Q: What surface does this 89-residue minibinder cover on its target, a bacterial DUF3303 domain-containing protein?

Target: MDKETQMLTIFFRHDQSKSLDEIQAHLRANGFWRDFPPEGMEIVSWVVMMGIGHVVTLRLPQSRLRELNMIVEKKAWKAFTTEFYPTYDFLPHYQQFHAEAAARD

Starting binder: SDFYEYLSELGIEEFARYYKRAMELAERILGNPAARERAREILEGNSFYSAVEAIGELLEEFFGVNDPDEDAMYVILIMVVNELKRILQ

Predicted structure:
Amino acid sequence: MDKETQMLTIFFRHDQSKSLDEIQAHLRANGFWRDFPPEGMEIVSWVVMMGIGHVVTLRLPQSRLRELNMIVEKKAWKAFTTEFYPTYDFLPHYQQFHAEAAARD
Amino acid sequence: SDFYEYLSELGIEEFARYYKRAMELAERILGNPAARERAREILEGNSFYSAVEAIGELLEEFFGVNDPDEDAMYVILIMVVNELKRILQ
């Protein structure tokens, strides 16, 4: 049985040798802001972690993961170093466990 | 409901299966001196995308690894690359 979607977290780590202006120029030239994420993928969260860089969690079809990695390679790699982490959404399970614990009293 | 059934509904079992497979493959690479050295070179010289592709080729070349479920295998390869980076870098 095929999984329809999965979550993935991407770390776009800042290259300390580059200025923010250099990074933005690279991203604009490669069309990062236009093409990332590809159509049909959902941005679940996008934050900047001070000292690291951008941390973006997406939801996407598992079959499109290679496509996503290739787009990140083409649009962002030289501006950032990148890491991909398959991600599991635990929040609904926390909510269930929390509610059960509160009800025991 | 059964503890096993609960984990299955969460999808944890599928990711656990992928993770177990990724750890097995990483250990095969690390336990073969030639493969280990090749993996170190791959990780040092490539983007994440290129590293995933190259580690897939390494696994096929050294160990004949071939999985018909290419989508699951790609998730597994990402986990292999992550584990190798943790150990070799």

A: It covers a target helix bearing Leu65, Arg66, Asn69, Met70 and Glu73, a strand running through Phe84 and Pro86, and the stretch from Tyr88 to His93. The structures and outcomes here are all computed, with no measured affinities behind them.

Q: The binder's Glu14 grazes the target's Gln62, Tyr74 lies against Leu65 and Arg66 and hydrogen-bonds to Asn69, and Asn82 hydrogen-bonds to the Phe84 backbone. Would E14M+Y74N+N82E hold on more firmly?

A: No, far less firmly in the prediction, which finds no reliable bound arrangement. Losing the ring and the amide may both matter, but their effects cannot be separated.

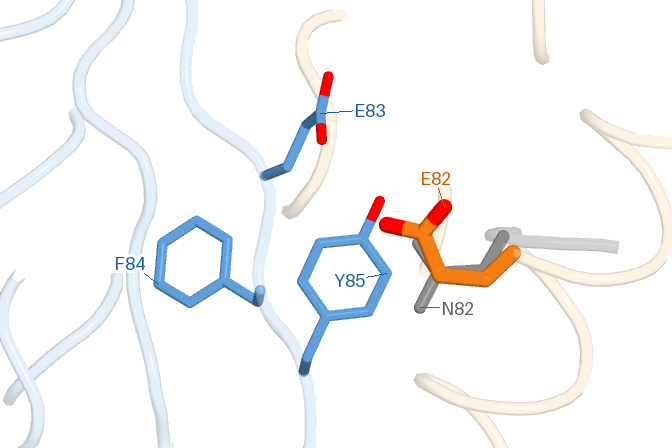
N82E beside the target's Glu83, Phe84 and Tyr85, with the old side chain gray, the new one orange and target residues blue. Only one of the repeated predictions is pictured each time, with dashes for its possible hydrogen bonds; a bond that most other predictions lack is treated as absent in the text.

Q: The binder's Tyr49 rests on the target's Asn69, Met70 and Glu73. How does Y49V change predicted affinity?

A: It holds about steady. Valine reaches the same residues and its backbone hydrogen-bonds to Glu73, so a ring seems dispensable.

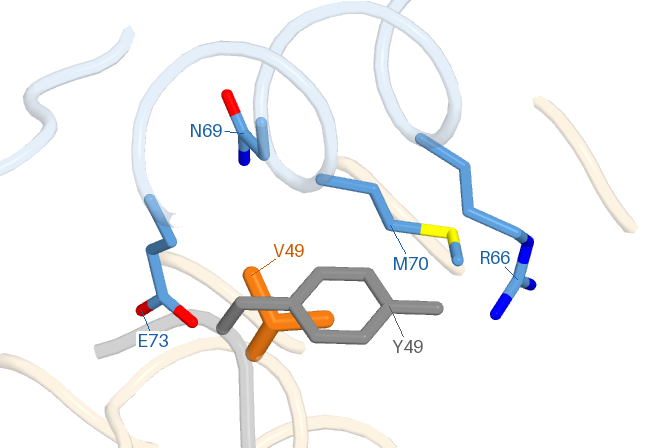
Y49V near the target's Asn69, Met70 and Glu73.

Q: The binder's Ile12 touches the target's Tyr88, while Ile78, near Tyr74, sits on Leu65, Phe84 and Pro86. Does I12F+Y74F+I78A disrupt association?

A: Yes, severely: no convincing complex is predicted. Alanine could leave a hydrophobic gap, and phenylalanine lacks the hydroxyl for bonding to Asn69, but no mutation is isolated.

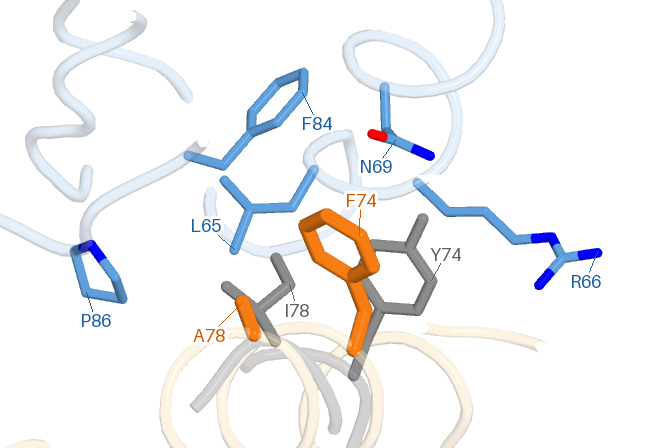
Y74F and I78A with the target's Leu65, Asn69, Phe84 and Pro86.

Q: The binder's Phe48 contacts the target's Glu83 and Phe84. Changing it along with Tyr49 and Ile78, does F48Y+Y49F+I78M bind more tightly or more loosely?

A: Neither; predicted binding is similar. Tyr48 keeps Phe84, Phe49 adds Arg66, and Met78 keeps Phe84 and Pro86. These conservative swaps probably preserve enough nonpolar cover.

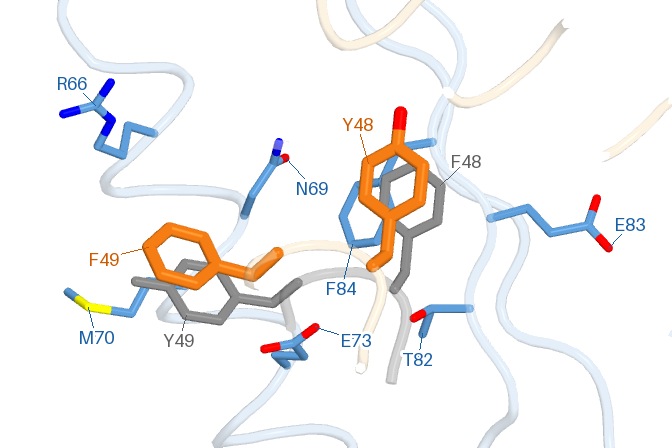
Y49F and F48Y near the target's Met70, Glu73 and Phe84.

Q: The binder's Gly11 has no lasting contact, Ala72 brushes the target's Gln62, and Val75 meets Gln62 and Pro86. Does G11M+A72S+V75L improve recognition?

A: No, predicted recognition is essentially unaffected. Met11 and Ser72 only skim the target, while Leu75 touches Gln6, Leu65 and Pro86. The binder's Ile78 loses Leu65, so packing may just be redistributed.

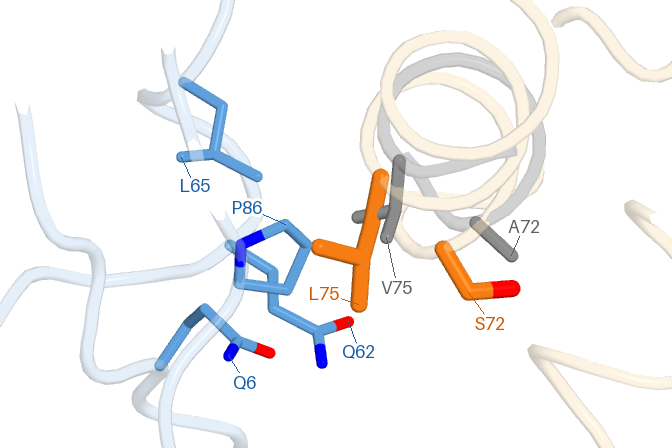
V75L and A72S with the target's Gln6, Gln62, Leu65 and Pro86.

Q: The binder's Tyr6 has no regular partner, Leu10 leans on the target's His93, and Tyr74 covers Leu65 and Arg66. Would Y6H+L10F+Y74G grip more firmly?

A: No, less firmly, by prediction. His6 stays clear, Phe10 grazes Glu4, and Gly74 hardly reaches Leu65. Glycine removes the ring and favors helices poorly, making it a plausible culprit.

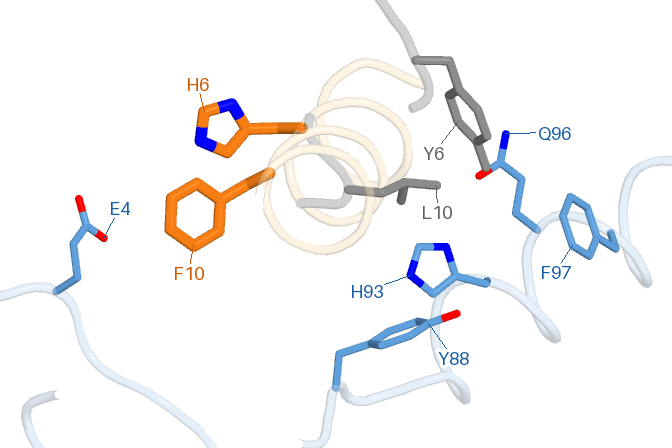
L10F and Y6H with the target's Glu4, Tyr88, His93 and Phe97.

Q: What does L10F alone, replacing that leucine on the target's His93, do to predicted affinity?

A: It stays about level. Phe10 settles against the target's Phe90 and Phe97 instead. That points to the other mutations, probably Y74G, for the previous loss.

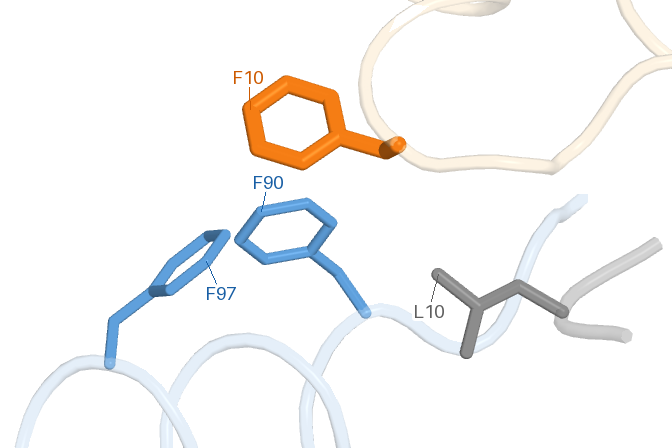
L10F by the target's Phe90 and Phe97, with the old binder overlaid on the new pose.

Q: The binder's Ser50 only brushes the target's Glu73. Does S50R disrupt association?

A: No, predicted association improves, and this mutant becomes the best design so far. Arg50 also makes little contact, so packing does not explain the gain; attraction to the negative Glu73 might.

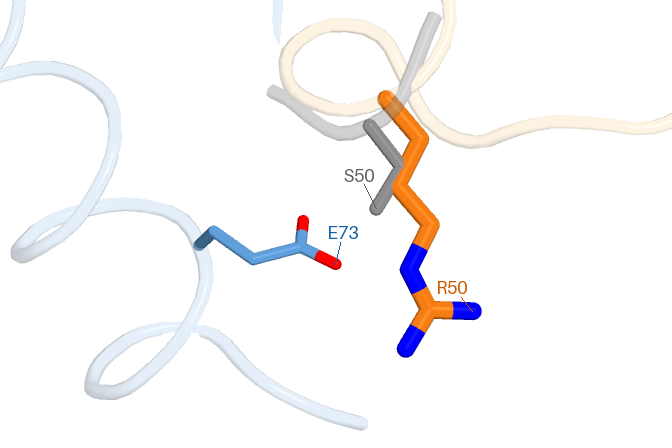
S50R beside the target's Glu73.

Q: With S50R carried forward, the binder's Ile12 still lies on the target's Tyr88. Is I12N tighter or looser?

A: Neither, in the model. Asparagine also lies on Tyr88, suggesting this loop position need not be hydrophobic.

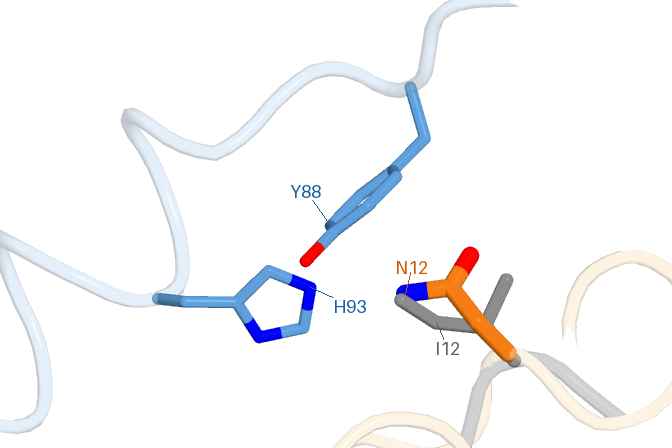
I12N near the target's Tyr88 and His93.

Q: The binder's Asp71 touches the target's Ser63. Does D71L improve recognition?

A: No, predicted recognition worsens. Leucine keeps Ser63, while the target's Leu65 trades contact with Ile78 for Val75. These shifts explain little; perhaps this polar edge suits a carboxylate better.

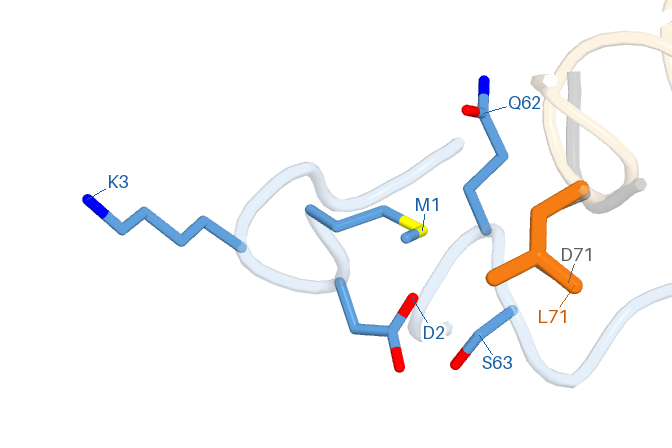
D71L with the target's Lys3, Gln62 and Ser63.

Q: Returning to the binder's Ile12 on the target's Tyr88, would I12L hold more firmly?

A: No, about as firmly, by prediction. Leucine preserves that contact, so side-chain branching seems unimportant, though the binder's Leu10 slips off Phe90.

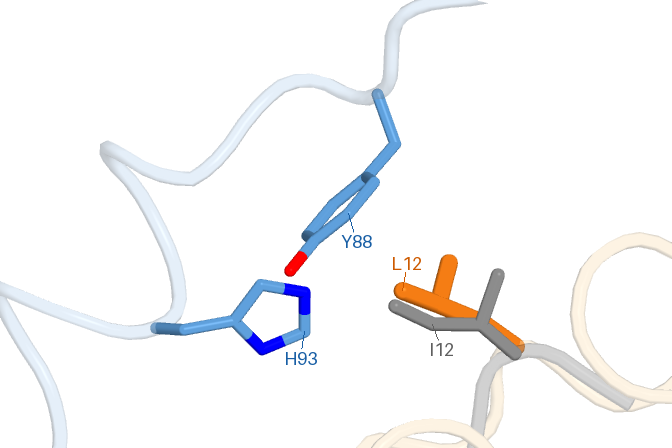
I12L near the target's Tyr88 and His93.

Q: The binder's Asn66 sits in a loop without a consistent target contact. How does predicted affinity respond to N66E?

A: It hardly moves. Glutamate finds no partner either, probably being too far away.

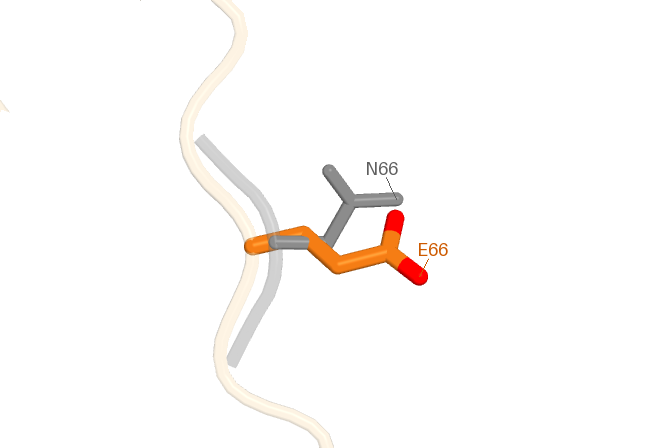
N66E, with no target residue close enough to draw.

Q: The binder's Glu14 skims the target's Gln62. Does E14W disrupt association?

A: No, predicted association is much the same. Tryptophan reaches the target's Gln6, apparently a peripheral contact worth little.

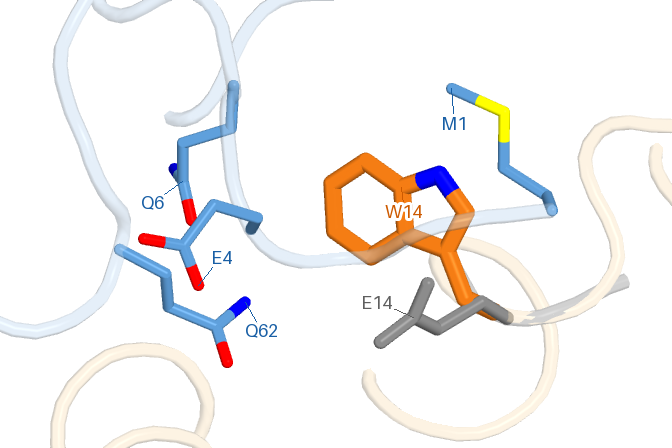
E14W with the target's Glu4, Gln6 and Gln62.

Q: The binder's Phe15 touches the target's Pro86 and Thr87, Gly56 has no stable contact, and Ile78 covers Leu65, Phe84 and Pro86. Does F15M+G56E+I78L bind more tightly or more loosely?

A: More tightly in the prediction, making it the best design so far. Met15 keeps Pro86, Leu78 keeps Phe84 and Pro86, and Glu56 forms a salt bridge with the target's Arg66. That bridge and the replacement of a helical glycine could help, but the credit belongs to the set.

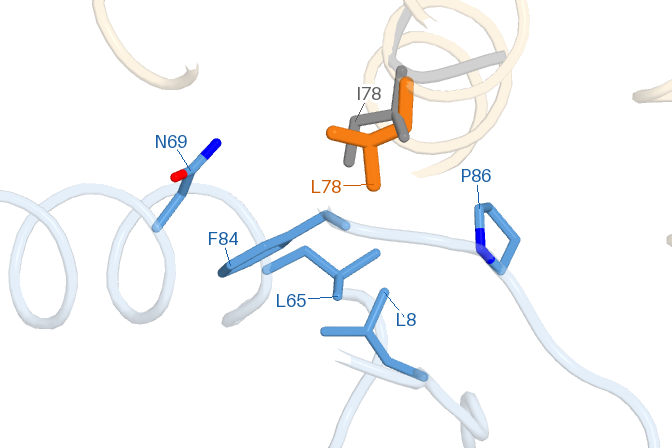
I78L among the target's Leu65, Phe84 and Pro86.

Q: With those three retained, the binder's Tyr49 still spans the target's Asn69, Met70 and Glu73. Does Y49H improve recognition?

A: No, it is predicted to worsen, although histidine touches the same residues. Since valine and phenylalanine were tolerated in earlier mutants, the polar imidazole may be a poorer cover for Met70.

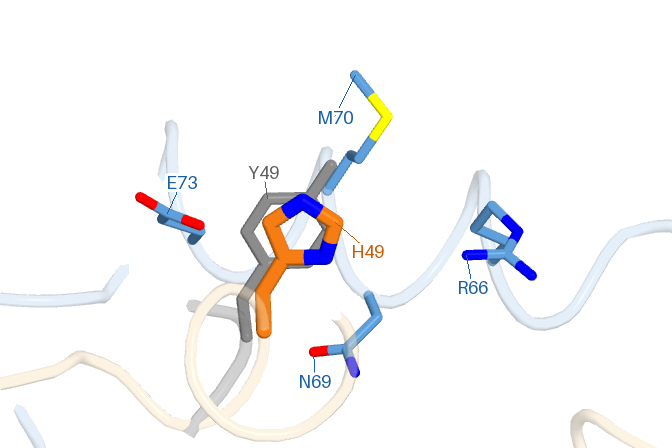
Y49H against the target's Asn69, Met70 and Glu73.

Q: The binder's Ile12 now touches the target's Tyr88 and His93, Phe48 contacts Asn69 and Thr82 through Phe84, and Glu53 pairs with Arg66. Would I12Y+F48Y+E53Q hold more firmly?

A: No, the predicted hold is similar. Tyr12 hydrogen-bonds to His93 and the Asp89 backbone, and Tyr48 to the Phe84 backbone, but Gln53 loses the salt bridge. Gains and losses may cancel.

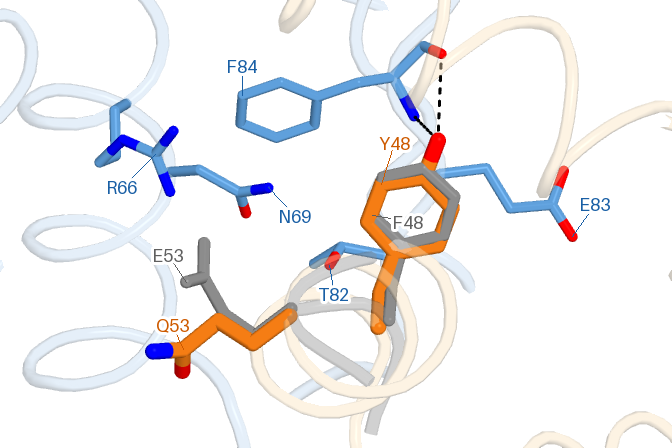
F48Y and E53Q with the target's Arg66, Glu83 and Phe84.

Q: What happens to predicted affinity when I12E replaces the binder's isoleucine against the target's Tyr88 and His93?

A: It rises, giving the best design so far. Glutamate keeps both contacts and hydrogen-bonds to His93. Tyrosine also bonded there without a net gain, so the charge may matter, or that mutant's other changes may have masked a benefit.

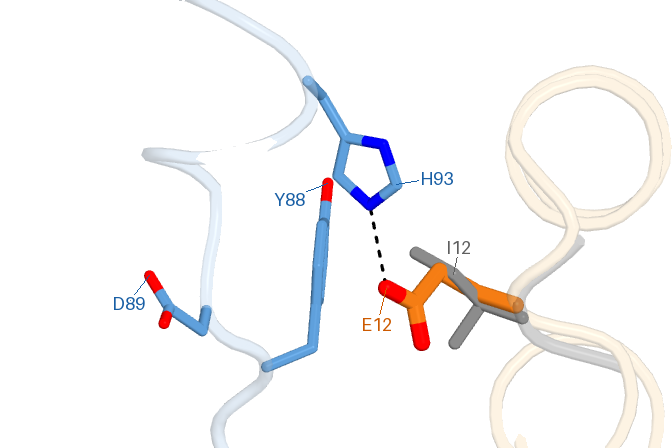
I12E beside the target's Tyr88, Asp89 and His93.

Q: Which design is best overall?

A: The one carrying I12E+F15M+S50R+G56E+I78L, predicted to bind far better than the start. In its confidently modelled interface, Arg50 forms a salt bridge with the target's Glu73.

Final binder: SDFYEYLSELGEEEMARYYKRAMELAERILGNPAARERAREILEGNSFYRAVEAIEELLEEFFGVNDPDEDAMYVILLMVVNELKRILQ

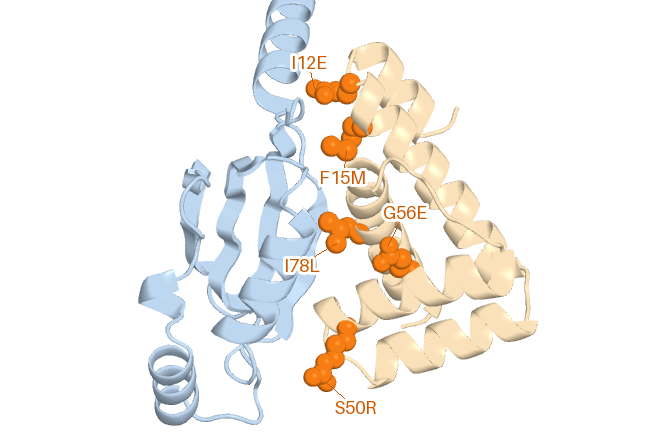
The final complex, with the target pale blue, the binder pale orange and mutated side chains as orange spheres.

Q: What does this target want from a binder?

A: The predictions favor a nonpolar center: the binder's Met15, Val75, Leu78 and Met79 around the target's Pro86, and an aromatic residue at 48 on Phe84. They favor keeping Tyr74 across Leu65, Arg66 and Asn69, and Asn82 at the Phe84 backbone, although those two were only changed in combinations.

Around that center they favor complementary polar groups on the binder: Arg50 facing the target's Glu73, Glu53 and Glu56 facing Arg66, and Glu12 at His93. They disfavor histidine at binder position 49, leucine in place of Asp71, and combinations that replace Tyr74 or cut position 78 down to alanine. Extra bulk at 10 or 14 brings no predicted gain.